The target is a cyclic phosphodiesterase from Mesangiospermae, the core group of flowering plants.

Target sequence: MADQEDVYSVWALPPPEVSDRIKALTATLRSEFGGPQFDPHITVVGAIRLTRESATRYLRTASESLSPYAARVAAVARGFFYQCVYLLIEPTPEVLEAGAHCSKHFGYEAPTPYMPHLSLLYGDLTEEEKEKARKRVEELDAGLVGLAFKVSSIGLFKTDTEDKSLKSWEKIEICDLK

Starting antibody, heavy and light variable domains, each numbered sequentially from its first residue: VH: QVQLQQSGPGLVKPSGTLSLTCAVSGAPIGAFQNYSWVRQSPGRGLEWIGGIKGSESANYSPSLKSRVTMSVDQPKNQFSLHLTSVTAADTAVYYCARSELQTEYWGQGTLVTVSS VL: DIQLTQSPSSLSVSVGDRVTITCRASQAIKKDLAWYQQKPGKAPKLLLYAADTLMSGVPSRFSGSGSGTDFTLTISSLQPEDFATYYCQHYRKYHFFGGGTKVEIK

Predicted structure:
Amino acid sequence: MADQEDVYSVWALPPPEVSDRIKALTATLRSEFGGPQFDPHITVVGAIRLTRESATRYLRTASESLSPYAARVAAVARGFFYQCVYLLIEPTPEVLEAGAHCSKHFGYEAPTPYMPHLSLLYGDLTEEEKEKARKRVEELDAGLVGLAFKVSSIGLFKTDTEDKSLKSWEKIEICDLK
Amino acid sequence: QVQLQQSGPGLVKPSGTLSLTCAVSGAPIGAFQNYSWVRQSPGRGLEWIGGIKGSESANYSPSLKSRVTMSVDQPKNQFSLHLTSVTAADTAVYYCARSELQTEYWGQGTLVTVSS
Amino acid sequence: DIQLTQSPSSLSVSVGDRVTITCRASQAIKKDLAWYQQKPGKAPKLLLYAADTLMSGVPSRFSGSGSGTDFTLTISSLQPEDFATYYCQHYRKYHFFGGGTKVEIK
Repeated sequence: MADQEDVYSVWALPPPEVSDRIKALTATLRSEFGGPQFDPHITVVGAIRLTRESATRYLRTASESLSPYAARVAAVARGFFYQCVYLLIEPTPEVLEAGAHCSKHFGYEAPTPYMPHLSLLYGDLTEEEKEKARKRVEELDAGLVGLAFKVSSIGLFKTDTEDKSLKSWEKIEICDLK
Repeated sequence: QVQLQQSGPGLVKPSGTLSLTCAVSGAPIGAFQNYSWVRQSPGRGLEWIGGIKGSESANYSPSLKSRVTMSVDQPKNQFSLHLTSVTAADTAVYYCARSELQTEYWGQGTLVTVSS
Repeated sequence: DIQLTQSPSSLSVSVGDRVTITCRASQAIKKDLAWYQQKPGKAPKLLLYAADTLMSGVPSRFSGSGSGTDFTLTISSLQPEDFATYYCQHYRKYHFFGGGTKVEIK
């Protein structure tokens, strides 16, 4: 199976305390608006088809030449279509360089422009419902806009793009940044 | 980056089947995007044909529902349109599209002429 | 079915003009409305969704407003690249397009 290709994604991970804070928020949003459960993350390499061997190697080499960096929540925003509400991550030079760095190591052609974000809610909602959810985020956690945190790790995840439940998504490896 | 490339014949005989394929490069087809077909003709303007939300069942325009199917070919990273029993009224430029968080990608368009 | 009526059907304008295009829905659609731009020989380009939310990369001279049945697209100061046909669209279970508004050079 060494030649088998699967779909992988690379995620910048918030620290545990920020992740737990966001999980509590997204659990409340799911109870009120529906949608699948998923862990907080900022995509730095979108879904890409690779062998596990190549994906793991690229993750390790990318992490060895990338230092921990600051991220800051700029806004709570609505998304187009199924990605209903997300945190916009301020596109500082450090954040953009981290994304570009990881994309280069994976041979990934990122969207132009790259928009760093952390999704909070997926679903088939009307625009009015998305706005209600966006406002609900601000009600549930008023300190979220302006929150700063340090990205100290990136992770490789196997992400089956057909699975709306996200239950098949699998953590492969987490690498600390140097 | 994501790109959509259309393929399929530009000429179809009346009563035949119009078949078009949209190949997605730069990202896999997935459950969190919408995949759609839209057509445009001088007499009808822009007309939505149908859409697939990820790998779920398609929704089709009520006026075309009895004649249209859309499908996804995951191994080839493609989605397709089939419209049966075509007439001259189906002559149009056909577009595929993929909708995402803050971006919508469109194919280049395919003129399909229904003529004997 | 929902019908979208655009006004005017065409405009003759000059660079620098403020342009206003309207879209009226046959029934209330809340804010589930998009605006598209299309140039000859090209695919439509999504400019705004949710009546007022700009897509990434769309210049800030474009703005939208409205809720319910009456919607407006505004170009605050028309640029040479803005001569095009503009369409409104409602998007829920089924999608419907307006008839278009052609913005032409005077």

All structures here are computed models, and whether a change helps, hurts or leaves binding alone was also judged by computation, not by experiment.

By the model's reckoning, the heavy P28L and heavy L101M variant is a stronger binder than the starting antibody. Pro28, in CDR-H1, sat against the target's Val7, Ala47 and Thr161; Leu28 kept the first two. In CDR-H3, Met101 held on to Leu101's paired backbone hydrogen bonds with the target's Phe80 and its contacts with Gln83, Tyr86, Met115 and His117, losing only Gly79. Both new side chains are flexible and nonpolar, which probably suits these largely nonpolar surroundings, but the pair was tested together and the credit can't be divided. Both substitutions went into the new parent sequence.

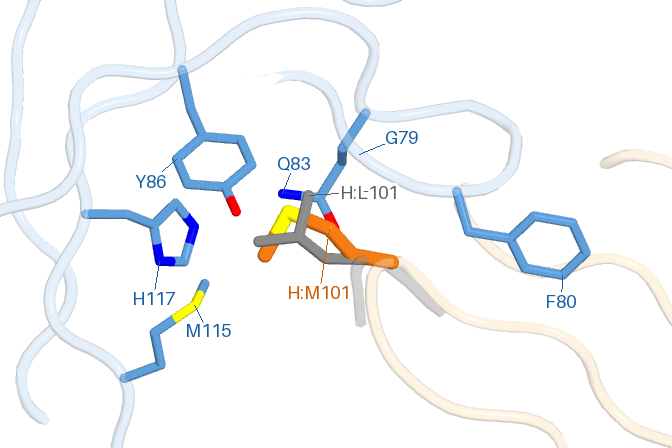
Close-up of heavy L101M, with the old side chain in gray, the new one in orange and the target's Gly79, Phe80, Gln83, Tyr86, Met115 and His117 in blue. These views use one predicted model apiece and draw its polar contacts as dashes; a bond that most other predictions lack is treated as absent in the text.

Heavy E56D and heavy Q102N together appear beneficial to predicted binding. In CDR-H2, Glu56 had no steady contact in the parent sequence, while Asp56 formed a salt bridge with the target's Lys164, despite also lying near the like-charged Asp124. In CDR-H3, Asn102 rested against the target's Met115 just as Gln102 had. The new salt bridge is the likelier source of the gain, though the design doesn't separate the two. Both were carried forward.

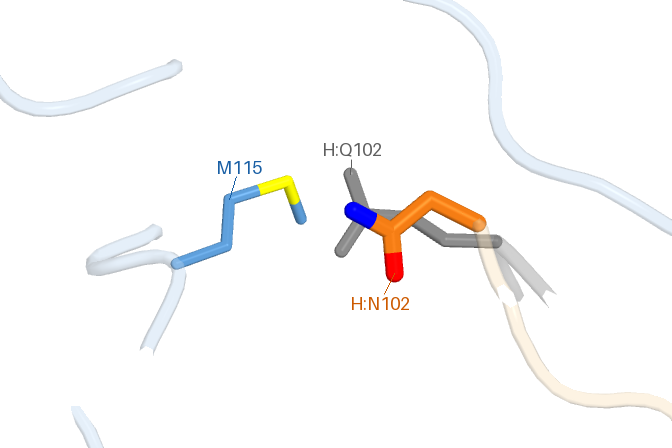
Close-up of heavy Q102N beside the target's Met115.

Adding heavy S99A and light R92H to the binder should make binding weaker, according to the model. Ala99, in CDR-H3, still touched the target's Phe80 as Ser99 had. The larger change was in CDR-L3, where Arg92 had made a salt bridge with the target's Asp124 and a hydrogen bond to the backbone of Leu125. His92 made neither and only grazed Thr126. Histidine carries little positive charge at neutral pH, so it may be a poor partner for Asp124. The parent sequence was kept.

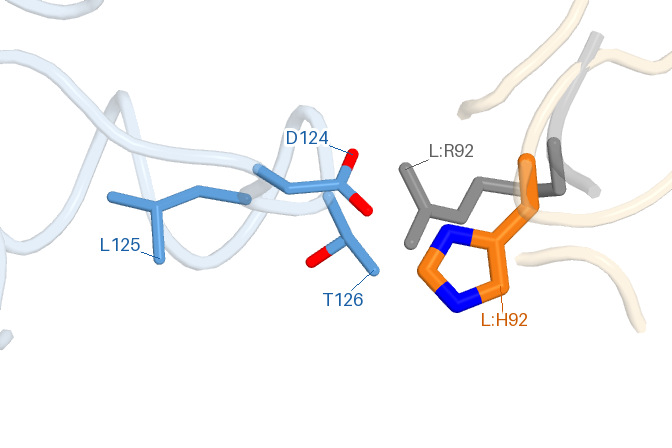
Close-up of light R92H near the target's Asp124, Leu125 and Thr126.

With the parent sequence as the baseline, heavy A31L plus light R92K keeps predicted affinity for the target about where it was. Lys92 also lost the salt bridge with Asp124 and the hydrogen bond to Leu125, despite its positive charge. In CDR-H1, Leu31 gave up Ala31's paired backbone hydrogen bonds with the target's Thr161 but spread over Thr161, Glu162, Asp163 and Lys164. That broader contact may have offset the loss in the light chain. Neither substitution was adopted.

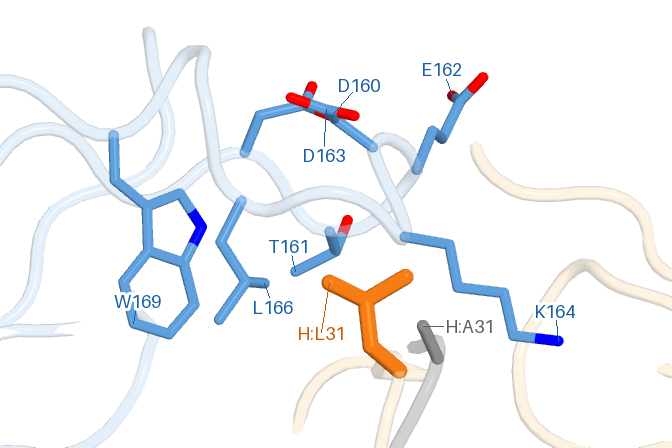
Close-up of heavy A31L with the target's Asp160, Thr161, Glu162, Asp163, Lys164, Leu166 and Trp169.

Carrying heavy L28G and heavy F32W, the binder is predicted to attach to the target with about equal firmness. Both positions are in CDR-H1. Gly28 lost nearly all of Leu28's contact with the target's Val7 and Ala47. Phe32 had covered Tyr82, Tyr122, Leu166 and Trp169; Trp32 kept the two tyrosines, reached Pro36, Gly123 and Lys164, and added a hydrogen bond to the backbone of Lys164. One plausible reading is that the larger aromatic ring made up for the missing leucine. The parent sequence stayed as it was.

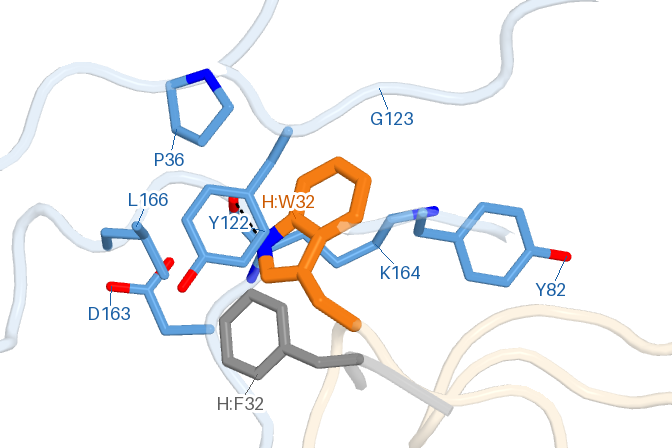
Close-up of heavy F32W with the target's Pro36, Tyr82, Tyr122, Gly123, Asp163, Lys164 and Leu166.

Light D32F is likely, relative to the parent sequence, strongly detrimental to binding the target, in the model's view. Asp32, in CDR-L1, had formed a hydrogen bond to the backbone of the target's Glu127, even with that residue's like charge close by. Phe32 still lay against Glu127 but can't form a side-chain hydrogen bond. The neighboring CDR-L3 suffered too: light Tyr91 lost its hydrogen bond to Glu127, and light Arg92 lost its polar links to Asp124 and Leu125. Swapping a small polar group for a bulky nonpolar one probably disrupted this whole patch. Asp32 was retained.

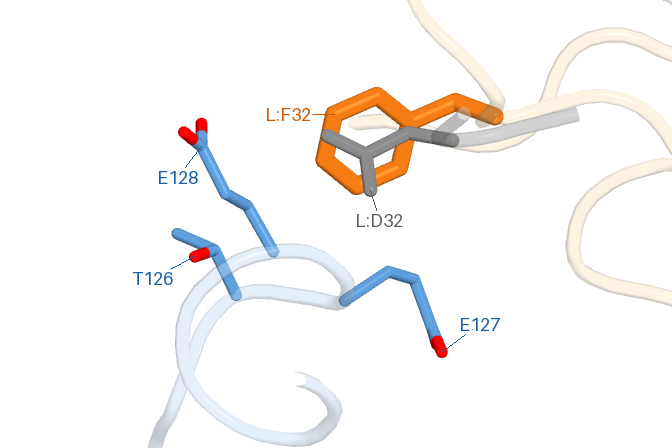
Close-up of light D32F near the target's Thr126, Glu127 and Glu128.

By the model's reckoning, the heavy N34H variant is a stronger binder than the parent sequence. Asn34, in CDR-H1, had touched the target's Phe81; His34 touched both Phe81 and Tyr82. Heavy Lys53 also settled against Tyr82, while heavy Phe32 let go of Trp169. Histidine's aromatic ring is probably a better match than asparagine's small amide for two aromatic neighbors. As the only change in this design, N34H owns the predicted gain, and it joined the parent sequence.

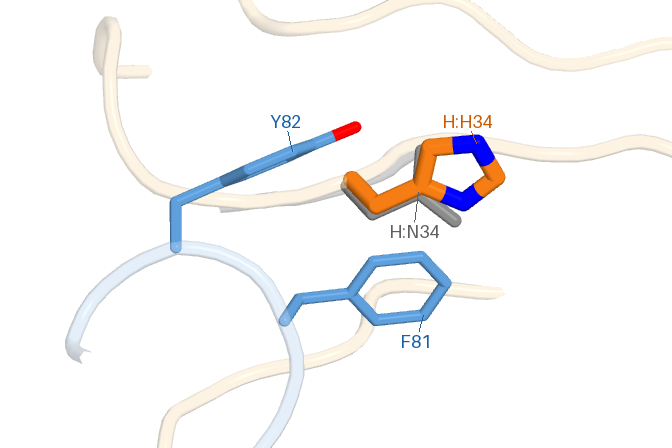
Close-up of heavy N34H beside the target's Phe81 and Tyr82.

Heavy E100I appears inconsequential for predicted binding. Glu100, in CDR-H3, had only skimmed the target's Phe80, and Ile100 did little more, brushing Phe80 and Gln83. Trading a charged side chain for a nonpolar one probably matters little where there is so little contact. Glu100 stayed.

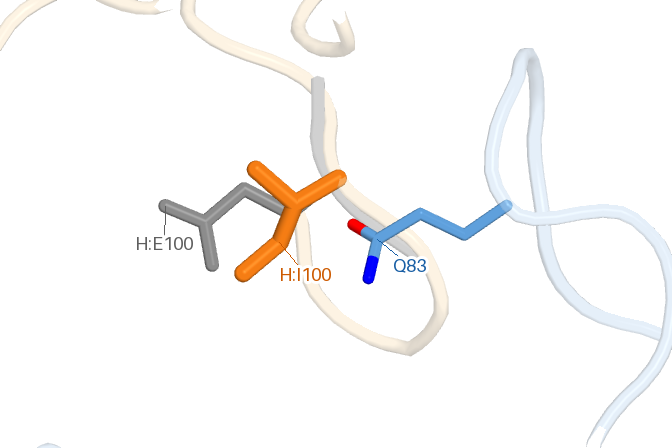
Close-up of heavy E100I near the target's Gln83.

Adding heavy N102F and heavy E104L to the binder should make binding much weaker, the model suggests. Both lie in CDR-H3. Phe102 actually touched more of the target than Asn102 had, reaching Tyr86 and His117 as well as Met115. Leu104 lost Glu104's faint contact with Phe80, and heavy His34 and Lys53 both came away from Tyr82. These contacts don't account for so large a predicted drop, though the bulk of Phe102 may have caused strain. Neither substitution was kept.

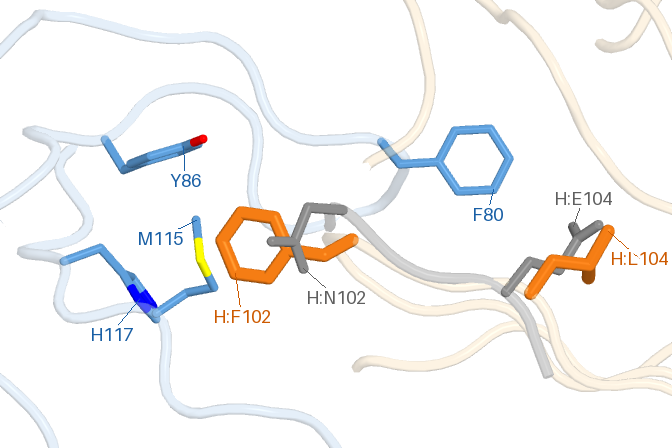
Close-up of heavy N102F and heavy E104L with the target's Phe80, Tyr86, Met115 and His117.

With the parent sequence as the baseline, heavy F32L plus light R92N lowers predicted affinity for the target. Leu32 still covered the target's Tyr82 and Tyr122 but lost Lys164 and Leu166. Asn92 made no steady contact, so the salt bridge with Asp124 was gone. Asparagine is uncharged and shorter than arginine, which probably explains that loss, but the design alone can't say which substitution cost more. The parent sequence was unchanged.

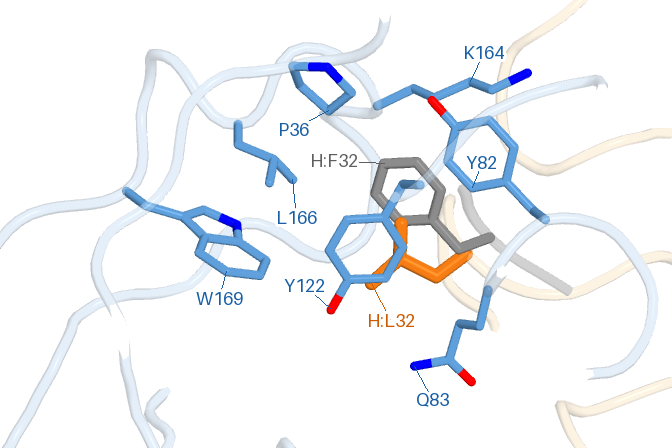
Close-up of heavy F32L with the target's Pro36, Tyr82, Gln83, Tyr122, Lys164, Leu166 and Trp169.

Carrying heavy F32L and heavy Q33Y, the binder is predicted to attach to the target with about equal firmness. This time Leu32 lay against Tyr82, Tyr122, Leu166 and Trp169, giving up only Lys164 from Phe32's set. Tyr33, also in CDR-H1, merely brushed Gln83, much as Gln33 had. A nonpolar leucine seems able to stand in for phenylalanine here, which hints that Asn92 did more of the harm in the previous design, unless Tyr33 was compensating. Neither substitution was adopted.

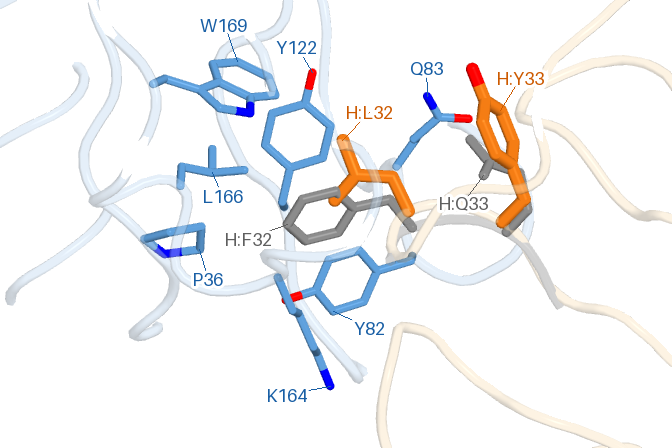
Close-up of heavy F32L and heavy Q33Y with the target's Pro36, Tyr82, Gln83, Tyr122, Lys164, Leu166 and Trp169.

Light D52N with light R92D is likely, relative to the parent sequence, detrimental to binding the target, again as a prediction. Residue 52, in CDR-L2, only grazed the target's Arg78 with either side chain. At position 92, aspartate replaced a positive charge with a negative one opposite the target's Asp124, and no steady contact remained. Repulsion between like charges probably contributed. Arg92 and Asp52 were retained.

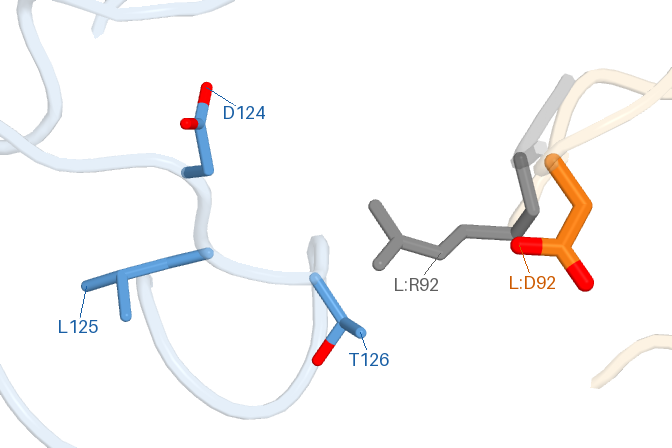
Close-up of light R92D near the target's Asp124, Leu125 and Thr126.

By the model's reckoning, the heavy L28Y and light R92N variant is a far weaker binder than the parent sequence. Tyr28 gained a hydrogen bond to the backbone of the target's Arg49 and touched Ala47 and Ile48, but it lost Leu28's contacts with Val7 and Thr161. Asn92 again left Asp124 without its salt bridge. Tyrosine's bulk and polar hydroxyl may fit this spot less well than leucine, though the shared blame can't be split. Both substitutions were dropped.

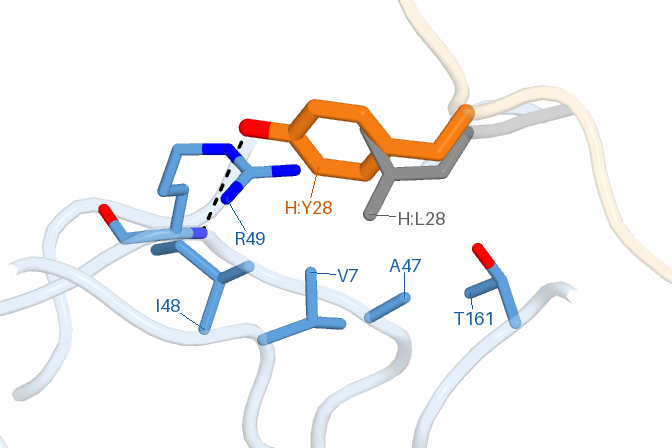
Close-up of heavy L28Y with the target's Val7, Ala47, Ile48, Arg49 and Thr161.

Light Y91G and light R92K together appear strongly detrimental to predicted binding. Tyr91, in CDR-L3, had lain against the target's Phe80 and Glu127 and hydrogen-bonded to Glu127; Gly91, with no side chain, did none of this. Lys92 only skimmed Leu125 and Thr126. Since lysine had been tolerated earlier alongside A31L, the missing tyrosine may be the heavier loss. The parent sequence was kept.

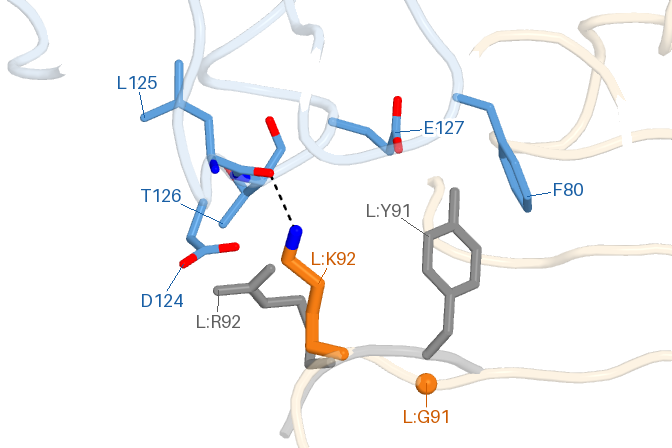
Close-up of light Y91G and light R92K with the target's Phe80, Asp124, Leu125, Thr126 and Glu127.

Adding heavy G54L and light R92H to the binder should make binding much weaker, the model predicts. Gly54, in CDR-H2, had no steady contact, whereas Leu54 pressed against the target's Glu162, a poor match of nonpolar and charged groups. His92 kept Arg92's contact with Thr126 but not its salt bridge with Asp124. Either change could have contributed. Neither was carried forward.

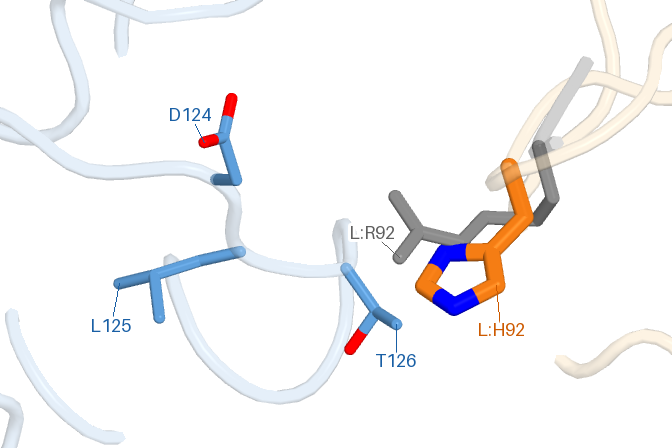
Close-up of light R92H near the target's Asp124, Leu125 and Thr126.

The best design overall is therefore the parent sequence that emerged with N34H. It carries five heavy-chain substitutions, P28L, N34H, E56D, L101M and Q102N, and is predicted to bind far more strongly than the starting antibody.

Final antibody, heavy and light variable domains: VH: QVQLQQSGPGLVKPSGTLSLTCAVSGALIGAFQHYSWVRQSPGRGLEWIGGIKGSDSANYSPSLKSRVTMSVDQPKNQFSLHLTSVTAADTAVYYCARSEMNTEYWGQGTLVTVSS VL: DIQLTQSPSSLSVSVGDRVTITCRASQAIKKDLAWYQQKPGKAPKLLLYAADTLMSGVPSRFSGSGSGTDFTLTISSLQPEDFATYYCQHYRKYHFFGGGTKVEIK

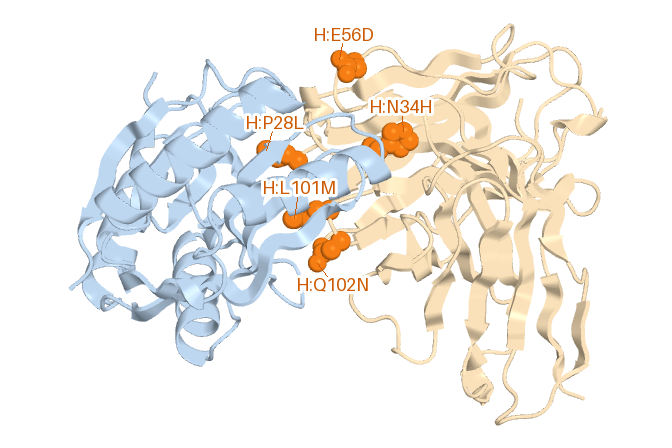
The whole final complex, with the target in pale blue, the binder in pale orange and the side chains that differ from the start shown as orange spheres.

The predictions favor a binder that meets this target with nonpolar and aromatic groups from the heavy chain and well-placed polar groups from the light chain. Heavy position 101 suits a flexible nonpolar side chain such as methionine, among Gln83, Tyr86, Met115 and His117. Heavy 32 wants a broad nonpolar one over Tyr82 and Tyr122; phenylalanine, tryptophan and leucine all look workable. Heavy 34 favors histidine beside Phe81 and Tyr82, the clearest gain because it was tested alone. Leucine serves well at heavy 28, and aspartate at heavy 56 can pair with Lys164.

On the light chain, Asp32 looks worth protecting for its hydrogen bond to Glu127's backbone, and Tyr91 probably is too. Arg92 is best kept for its salt bridge with Asp124: every replacement lost that link and none improved on it, though lysine once held level and each was tested with a partner. The predictions also advise against bulk at heavy 102 and 54 and tyrosine at heavy 28, with less certainty, since those changes too were tested only in pairs.